# Substitutions in a nanobody against the Hemolysin 4 lectin domain

The target is the ricin B-type lectin domain of Hemolysin 4 from Aeromonas salmonicida.

Target sequence: RPVNLQLGGFDNRCLSAGAEHGLSAVTCDETSAAQSFIYDQYGRYVSALDTRRCLDGNNLGQLQSCRLSLGQRWEWKADSDALSNLSAHQLL

Starting nanobody, numbered sequentially along the chain: EVQLVESGGGLVQPGRSLTLSCAASGFTVSDYGMGWYRQAPGKQRELVAAIYGSSPIYADSVKGRFTISRDNAKNSIYLQMNSLRPEDTALYYCAAYDYDTKKKYWGQGTQVTVSS

Backbone model:
């Protein structure tokens, strides 16, 4: 079940994949595959455009090759209504 | 009391550079989601750049030209704007998002005008 990843605190702005797996903030569009991510069994957000690429909390500017690292593991933090990266200890 | 004070706006020629500053008080910038928005006449306010931890995210229209940064010692964020174009003309706002209370805070804005 793909989801969009909305930027915390910035209304109607979502992460979108572009050229060379670069990420930018764009107006949210539920129909855009570039803005669609799948949360996998390892806690990673995998790009629906290229399932070999994952969101990495140590570099939000570009999708990285999927690997089993804390930098690509995310947990929902209900108190903050936000995603928390297990390596960077940053909220999104 | 949370306050955000922008500075550094002005009139510049196309192709030149300008640095905006946002000094925060009443909270620690590293604890909040921080960013810059802008609003041009007749247009909706749009996100320019946000910074989460040490990782910036940019709107497509400014990626490669603008750089957001944070200085925790000065409790401030900055927007370095290079290769300015007339379409970058806007009122620029600093914004902060408190994840715990889910409140957003806005500065008063600083005007940037890019014109011959």
């Amino acid at each position: 079940r793909p989801v969009n990843l909305q930027l915390g605190g910035f209304d109607n702005r979502c992460l979108s994949a572009g050229a060379e797996h670069g990420l930018s903030a764009v107006t949210c569009d539920e129909t855009s595959a570039a803005q669609s991510f799948i949360y996998d069994q390892y806690g990673r957000y995998v790009s629906a455009l290229d399932t070999r690429r994952c969101l990495d909390g140590n570099n939000l500017g570009q999708l990285q090759s999927c690997r089993l690292s804390l930098g690509q593991r995310w947990e929902w933090k209900a108190d903050s209504d936000a995603l928390s990266n297990l390596s960077a200890h940053q909220l999104l | 009391e949370v306050q955000l004070v922008e500075s550094g706006g002005g009139l510049v020629q196309p192709g030149r550079s300008l640095t905006l500053s946002c000094a925060a008080s009443g909270f620690t910038v590293s604890d909040y989601g921080m960013g810059w928005y802008r609003q041009a006449p007749g247009k909706q306010r749009e996100l320019v750049a946000a910074i989460y931890g040490s990782s910036p995210i940019y709107a497509d229209s400014v990626k490669g030209r603008f750089t957001i940064s944070r200085d925790n010692a000065k409790n401030s964020i900055y927007l370095q704007m290079n290769s300015l174009r007339p379409e970058d003309t806007a009122l620029y706002y600093c914004a902060a998002y408190d994840y715990d209370t889910k409140k957003k805070y806005w500065g008063q804005g600083t005007q940037v005008t890019v014109s011959s």

All structures and binding effects described here are computed predictions, and none has been measured.

## G53N and K102Y

Together, G53N in CDR2 and K102Y in CDR3 are predicted to destabilize the complex. In the parent sequence, binder Gly53 only grazes target Gln90, while binder Lys102 hydrogen-bonds to the backbone of target Asp79 and rests against Asp81. Losing a positive charge beside these acidic residues could be costly, but the mutant has no reliable binding geometry and neither substitution is isolated.

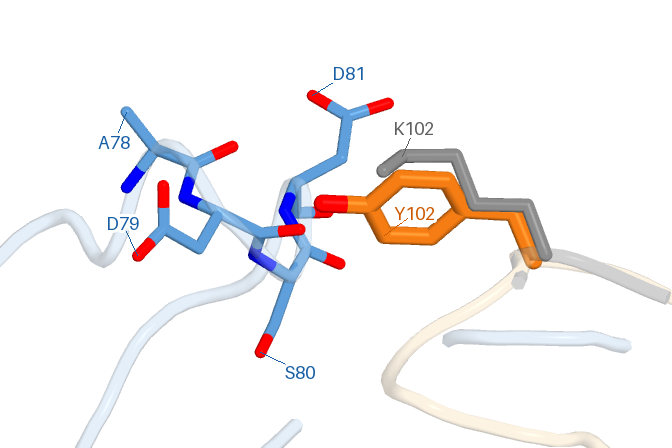
K102Y laid onto the parent's pose near target Asp79, Ser80 and Asp81, with the old side chain gray, the new one orange and target residues blue. In every panel, a dashed line is a polar contact in that particular model; the discussion ignores those that don't recur across predictions.

## Y52R

The predicted effect of Y52R, in CDR2, is positive. Binder Tyr52 lies against target Leu7, Phe10, Leu60 and Leu92 and hydrogen-bonds to the Gly8 backbone. Arginine keeps that bond and the contacts with Phe10 and Leu92, as its long aliphatic stem and polar tip allow.

The benefit may come from nearby: binder Ser55 gains a hydrogen bond to the target's Leu60 backbone, and binder Tyr99 now touches target Leu92 and bonds to its backbone. This mutant becomes the parent sequence.

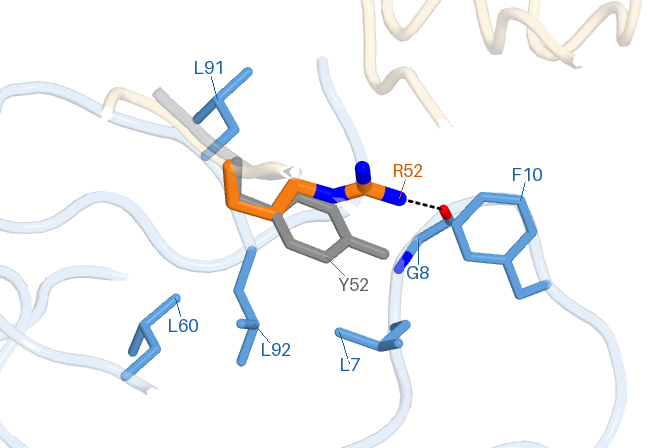
Y52R among target Leu7, Gly8, Phe10, Leu60 and Leu92.

## Y58H

Y58H, in CDR2, has an essentially neutral predicted effect and is not kept. Tyrosine and histidine make the same backbone-to-backbone hydrogen bond with target Ala25. A main-chain contact needs no particular side chain, which probably explains the tolerance.

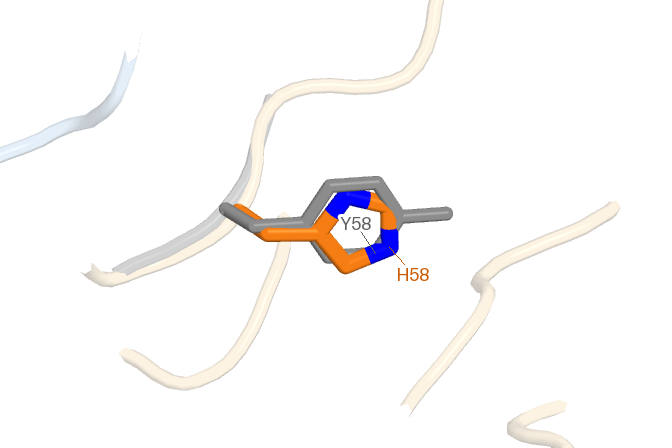
Y58H, with no target residue near enough to be drawn.

## G35K and S55I

Combining G35K in CDR1 with S55I in CDR2 is predicted to destabilize the complex severely. Binder Gly35 brushes target Phe10, and binder Ser55 hydrogen-bonds to the target backbone at Gly57 and Leu60. The mutant cannot be placed with confidence. Lysine may crowd Phe10, and isoleucine has no hydroxyl for those bonds, so either could be responsible.

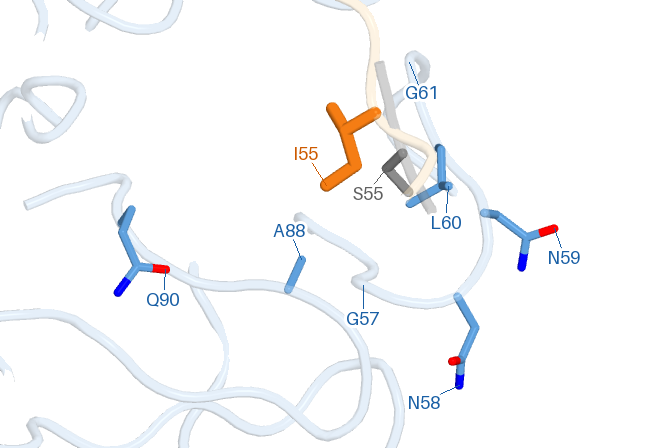
S55I beside the target loop from Gly57 to Gly61.

## D100N

With D100N in CDR3, predicted stability is about unchanged, and the parent sequence stays. Both aspartate and asparagine only skim target Ser80, so the charge at this binder position appears to matter little.

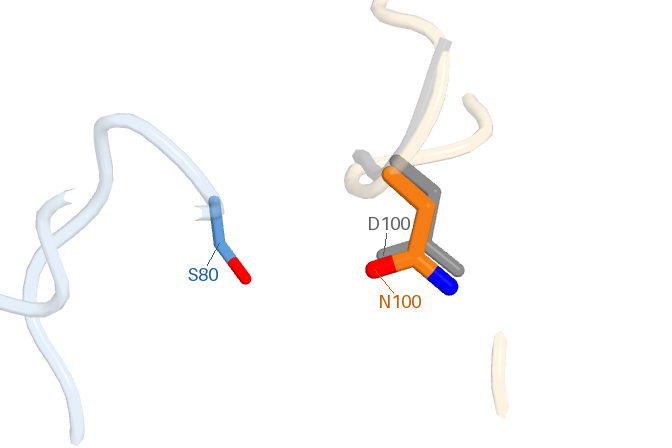
D100N next to target Ser80.

## K102G

K102G has a strongly negative predicted effect. Glycine removes the binder side chain that hydrogen-bonds to the target's Asp79 backbone, and no dependable binding mode remains. The lysine likely anchors CDR3 at this acidic patch, although glycine's flexibility may also unsettle the loop.

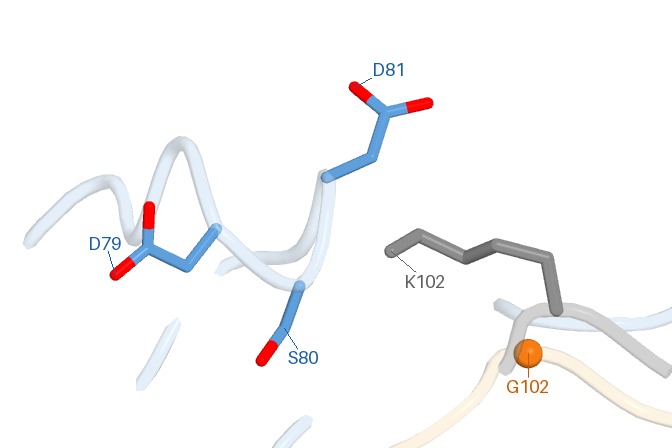
K102G with target Asp79, Ser80 and Asp81.

## R52S and K104E

The mutant carrying R52S and K104E is predicted to destabilize the complex greatly, and its geometry is uncertain. Serine is probably too short to reproduce arginine's contacts with target Gly8, Phe10 and Leu92. In CDR3, binder Lys104 touches target Gly9 and forms a salt bridge with Asp11, which glutamate would be expected to repel. The two effects cannot be separated here.

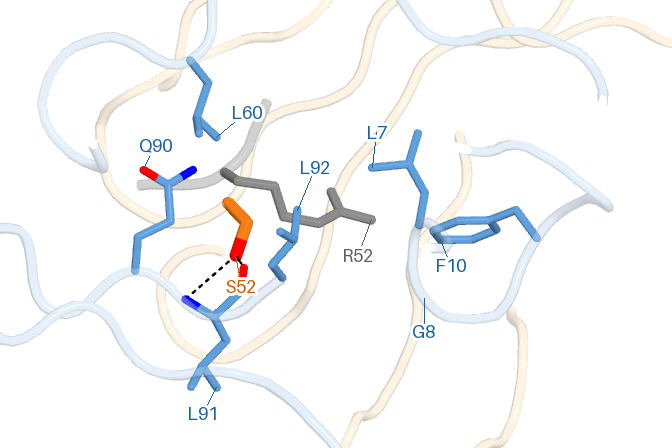
R52S near target Gly8, Phe10, Leu60 and Leu92.

## K102D

For K102D, the predicted effect is strongly negative, with no trustworthy model of the complex. Aspartate cannot donate lysine's hydrogen bond to the target's Asp79 backbone, and it brings negative charge toward target Asp79 and Asp81. Since glycine also fares badly, losing the lysine may be enough even without repulsion.

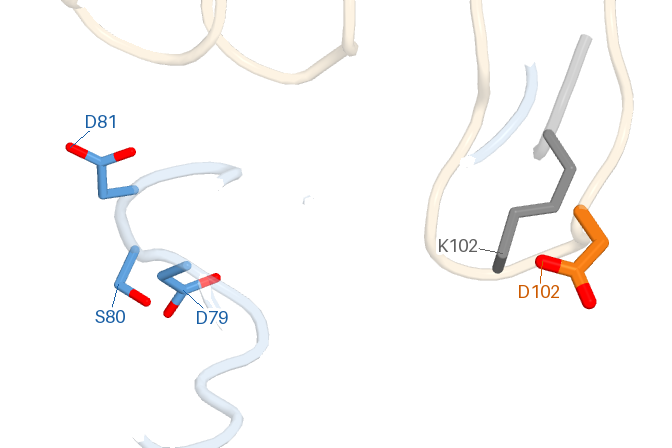
K102D alongside target Asp79, Ser80 and Asp81.

## G33A and R52Y

G33A in CDR1, paired with the reversion R52Y, leaves predicted stability about the same, so neither is adopted. Binder Gly33 has no steady target contact, whereas alanine lightly touches target Gly8 and Phe10. Tyrosine keeps the bond to Gly8 and regains target Leu7 and Leu60, but binder Tyr99 loses its bond to the target's Leu92 backbone. Given the earlier advantage of arginine, the alanine may be offsetting a cost of the reversion.

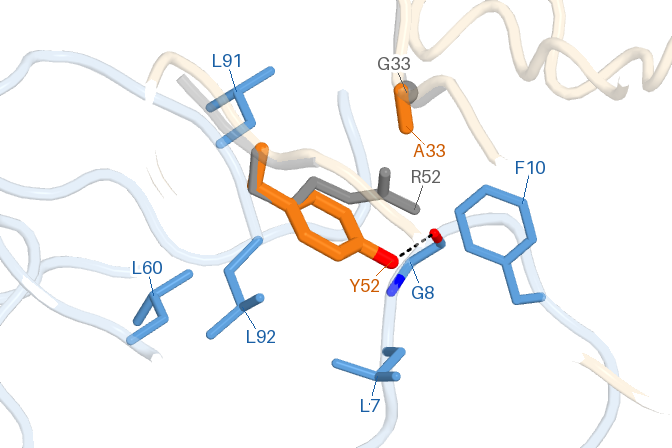
G33A and R52Y with target Leu7, Gly8, Phe10, Leu60 and Leu92.

## R52V

R52V is predicted to destabilize the complex. Valine contacts target Leu60 and Leu92 but gives up the Gly8 hydrogen bond and the Phe10 contact, as one might expect of a short, nonpolar side chain. Binder Ile57 also leaves target Leu7, and binder Lys63 and Tyr99 lose their bonds to the target backbone at Gly61 and Leu92, respectively. A new bond from the binder's Ser54 backbone to target Gln90 apparently does not compensate.

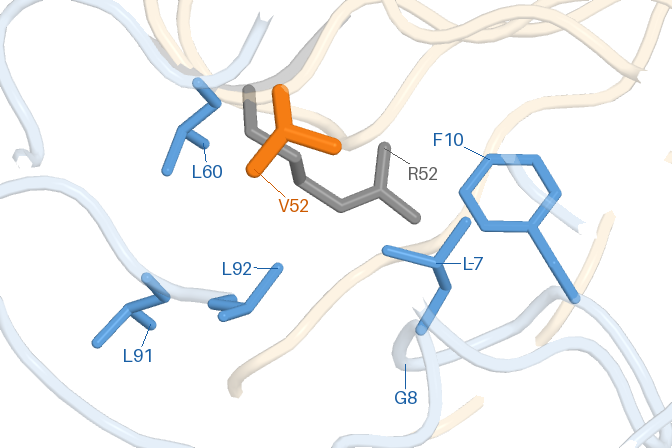
R52V among target Gly8, Phe10, Leu60 and Leu92.

## S55Q

The CDR2 substitution S55Q is predicted to stabilize the complex. Serine bonds to the target backbone at Gly57 and Leu60 and leans on Leu60. Glutamine bonds to the backbone at Asn58 and Leu60 and lies along Asn58, Asn59 and Leu60. Its extra length seems to cover more of this target loop while still satisfying polar backbone groups.

Elsewhere, binder Tyr99 picks up target Ser80, and binder Ile57 loses target Ser24. S55Q joins Y52R in the parent sequence.

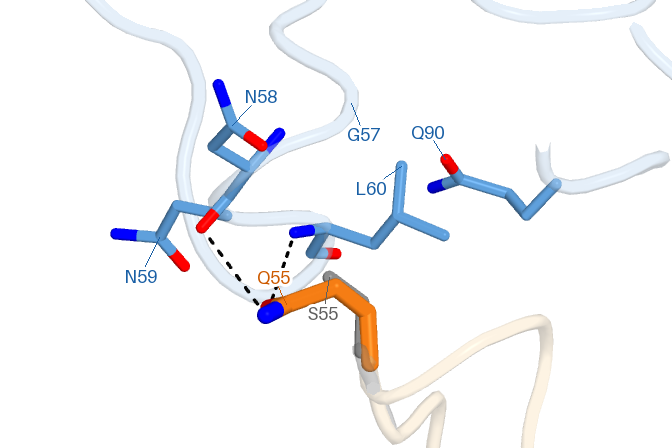
S55Q beside target Gly57, Asn58, Asn59 and Leu60.

## I57R and Y97F

I57R in CDR2 and Y97F in CDR3 together have a large negative predicted effect, leaving no well-defined binding mode. Binder Ile57 sits in a hydrophobic patch of target Leu7, Leu15, Ala25 and Leu60, and binder Tyr97 covers target Gly8 and Gly9. Burying a charge among leucines looks more disruptive than removing a hydroxyl, but that is an inference, since neither change is made alone.

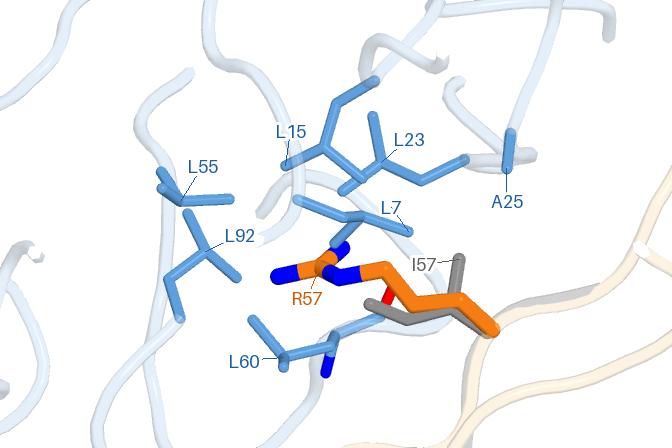
I57R laid onto the parent's pose, with target Leu7, Leu15, Leu23, Ala25 and Leu60.

## G33A and K104L

When G33A is combined with K104L, the predicted effect is positive. Binder Ala33 again makes glancing contact with target Gly8 and Phe10. Leucine at binder position 104 gives up lysine's contact with target Gly9 and its salt bridge to Asp11, and settles against Phe10. Binder Ala95 now meets that ring too. Binder Ile57 regains target Ser24, while binder Tyr99 loses its packing against target Leu92.

A fuller hydrophobic enclosure of Phe10 plausibly outweighs the salt bridge, though the credit belongs to the pair. Both substitutions enter the parent sequence.

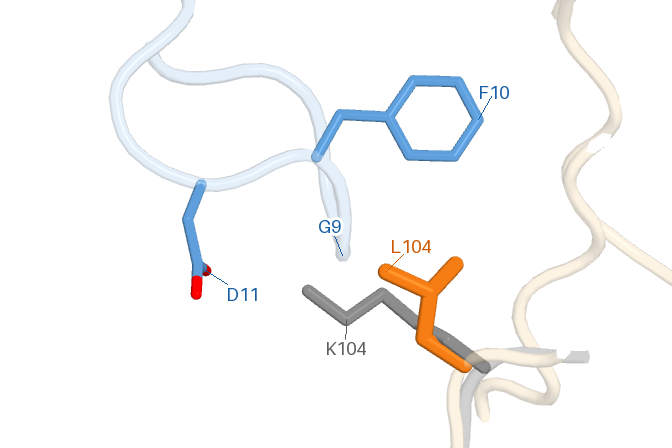
K104L with target Gly9, Phe10 and Asp11.

## R52Y with Ala33, Gln55 and Leu104 in place

In this parent sequence, R52Y is predicted to destabilize the complex strongly. Tyrosine keeps arginine's bond to target Gly8 and touches Leu7, Gly8, Phe10 and Leu92, so its own contacts do not explain the drop. The losses lie elsewhere: binder Ala95 and Leu104 both leave target Phe10, and binder Tyr99 loses its bond to target Leu92.

The same reversion is tolerated in the earlier mutant with G33A. Its cost therefore depends on the background, perhaps because it disturbs the newer packing around Phe10.

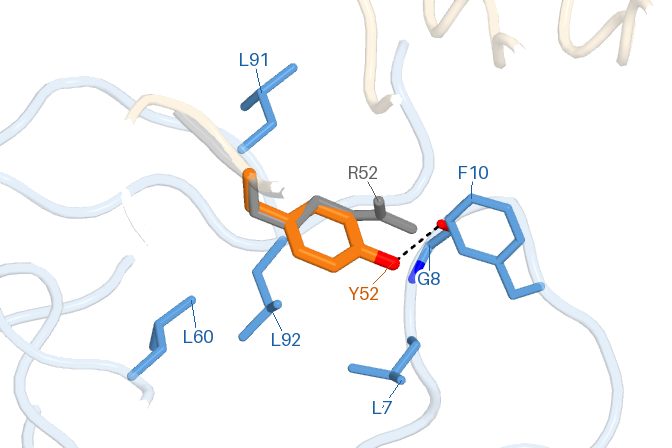
R52Y near target Leu7, Gly8, Phe10 and Leu92.

## R52T

The predicted effect of R52T is sharply negative. Threonine hydrogen-bonds to the target's Leu91 backbone but makes none of arginine's contacts with Gly8, Phe10 and Leu92. Binder Ala95 also loses target Phe10, and binder Tyr99 loses both target Ser80 and its bond to Leu92. Polarity without reach seems insufficient here.

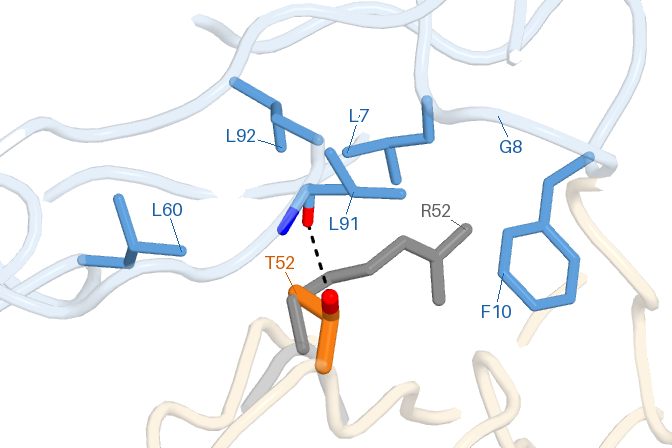
R52T with target Gly8, Phe10, Leu91 and Leu92.

## R52V with Ala33, Gln55 and Leu104 in place

Repeated in this background, R52V has a strongly negative predicted effect. Valine again touches target Leu60 and Leu92 while missing Gly8 and Phe10. Binder Ala95 and Tyr99 suffer the same losses as with threonine, suggesting that the arginine helps hold CDR3 against the target.

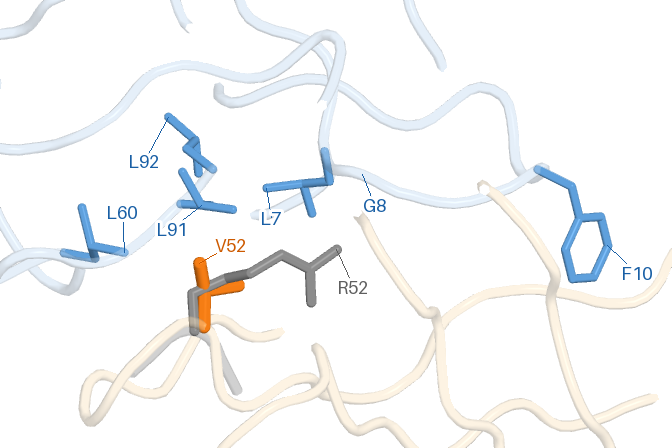
R52V beside target Gly8, Phe10, Leu60 and Leu92.

## R52W

R52W is predicted to destabilize the complex severely, and the mutant has no reliable placement to inspect. A rigid indole may not fit where flexible arginine runs past target Phe10 and Leu92 and bonds to Gly8. Size alone does not appear to be what this position needs.

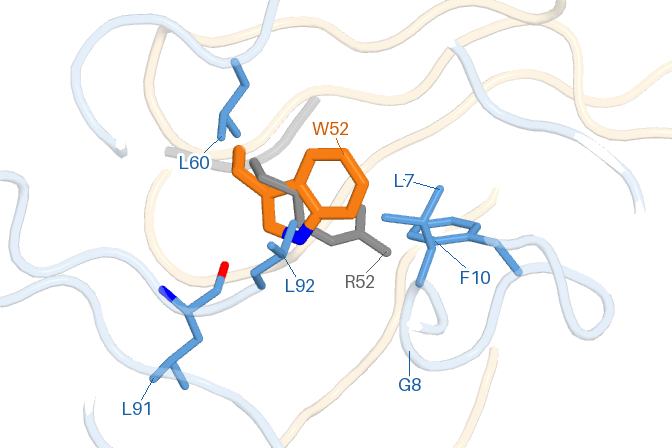
R52W among target Leu7, Gly8, Phe10 and Leu92.

## R52Y and Y97R

Pairing R52Y with Y97R gives a large negative predicted effect. Binder Tyr52 contacts target Leu7, Phe10, Leu60 and Leu92 but lacks the Gly8 hydrogen bond. Binder Arg97 keeps target Gly8, loses Gly9 and forms a salt bridge with Asp81, while binder Glu46 pairs with target Arg13.

Meanwhile, binder Ala95 leaves target Phe10, and binder Tyr99 loses target Ser80 and its bond to Leu92. R52Y is already very costly alone, so this says little about Y97R except that the new salt bridges do not rescue the mutant.

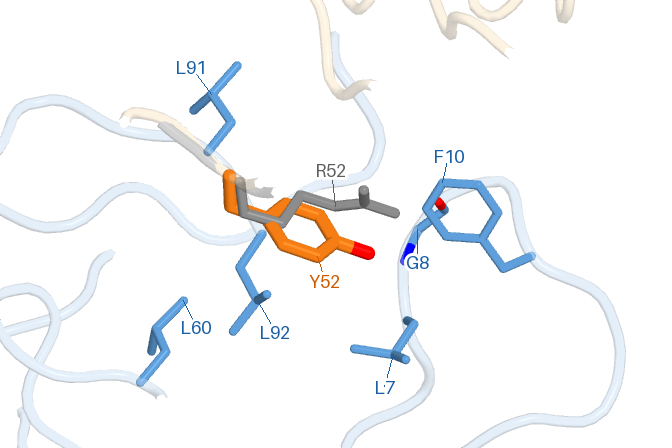
R52Y with target Leu7, Gly8, Phe10, Leu60 and Leu92.

## I57V

I57V is predicted to leave the complex about as stable as before and is not carried forward. Isoleucine contacts target Leu7, Leu15, Leu23, Ser24 and Ala25. Valine keeps Leu15, Ser24 and Ala25 and exchanges the others for Leu60, so this patch seems to accept a slightly smaller branched hydrophobe.

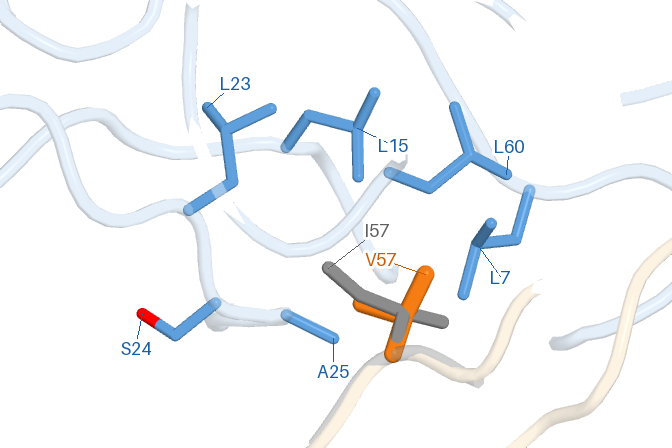
I57V near target Leu7, Leu15, Leu23, Ser24, Ala25 and Leu60.

## The design with G33A, Y52R, S55Q and K104L

The best design carries G33A, Y52R, S55Q and K104L. Together they are predicted to stabilize the complex greatly relative to the starting nanobody, and the interface is modelled with confidence.

Final sequence: EVQLVESGGGLVQPGRSLTLSCAASGFTVSDYAMGWYRQAPGKQRELVAAIRGSQPIYADSVKGRFTISRDNAKNSIYLQMNSLRPEDTALYYCAAYDYDTKKLYWGQGTQVTVSS

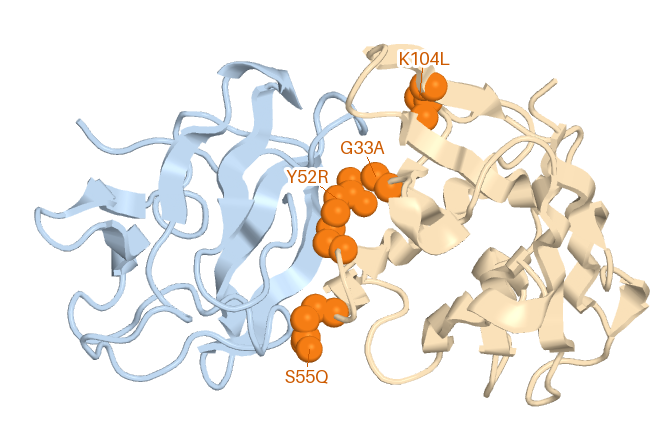
The whole final complex, with the target pale blue, the binder pale orange and side chains that differ from the start as orange spheres.

## What this target wants from a binder

The predictions favor a hydrophobic enclosure for target Phe10, built from binder Tyr37, Leu47, Ala50, Ala95 and Leu104, with Ala33 at its edge. Binder position 52 does best with arginine, which lies against the same ring, bonds to the target's Gly8 backbone and appears to support CDR3 contacts.

Around that core, the favored hydrogen bonds go largely to the target's backbone. Binder position 55 prefers glutamine to serine for the target's Asn58 to Leu60 loop, and position 102 prefers lysine beside target Asp79 and Asp81. Binder position 57 suits isoleucine or valine against the target's leucine patch. Binder Tyr97 covers target Gly8 and Gly9, and binder Tyr99 bonds to the target backbone at Leu91 and Leu92, though neither tyrosine is varied alone. Binder positions 58 and 100 tolerate histidine and asparagine, respectively.

The predictions disfavor short side chains or tryptophan at binder position 52, tyrosine there in the final background, and glycine or aspartate at 102. Lysine at 35, isoleucine at 55, arginine at 57 and glutamate at 104 are suspect, but appear only in double mutants. Overall, the predictions favor preserving the packing around target Phe10 and the backbone hydrogen bonds over adding salt bridges.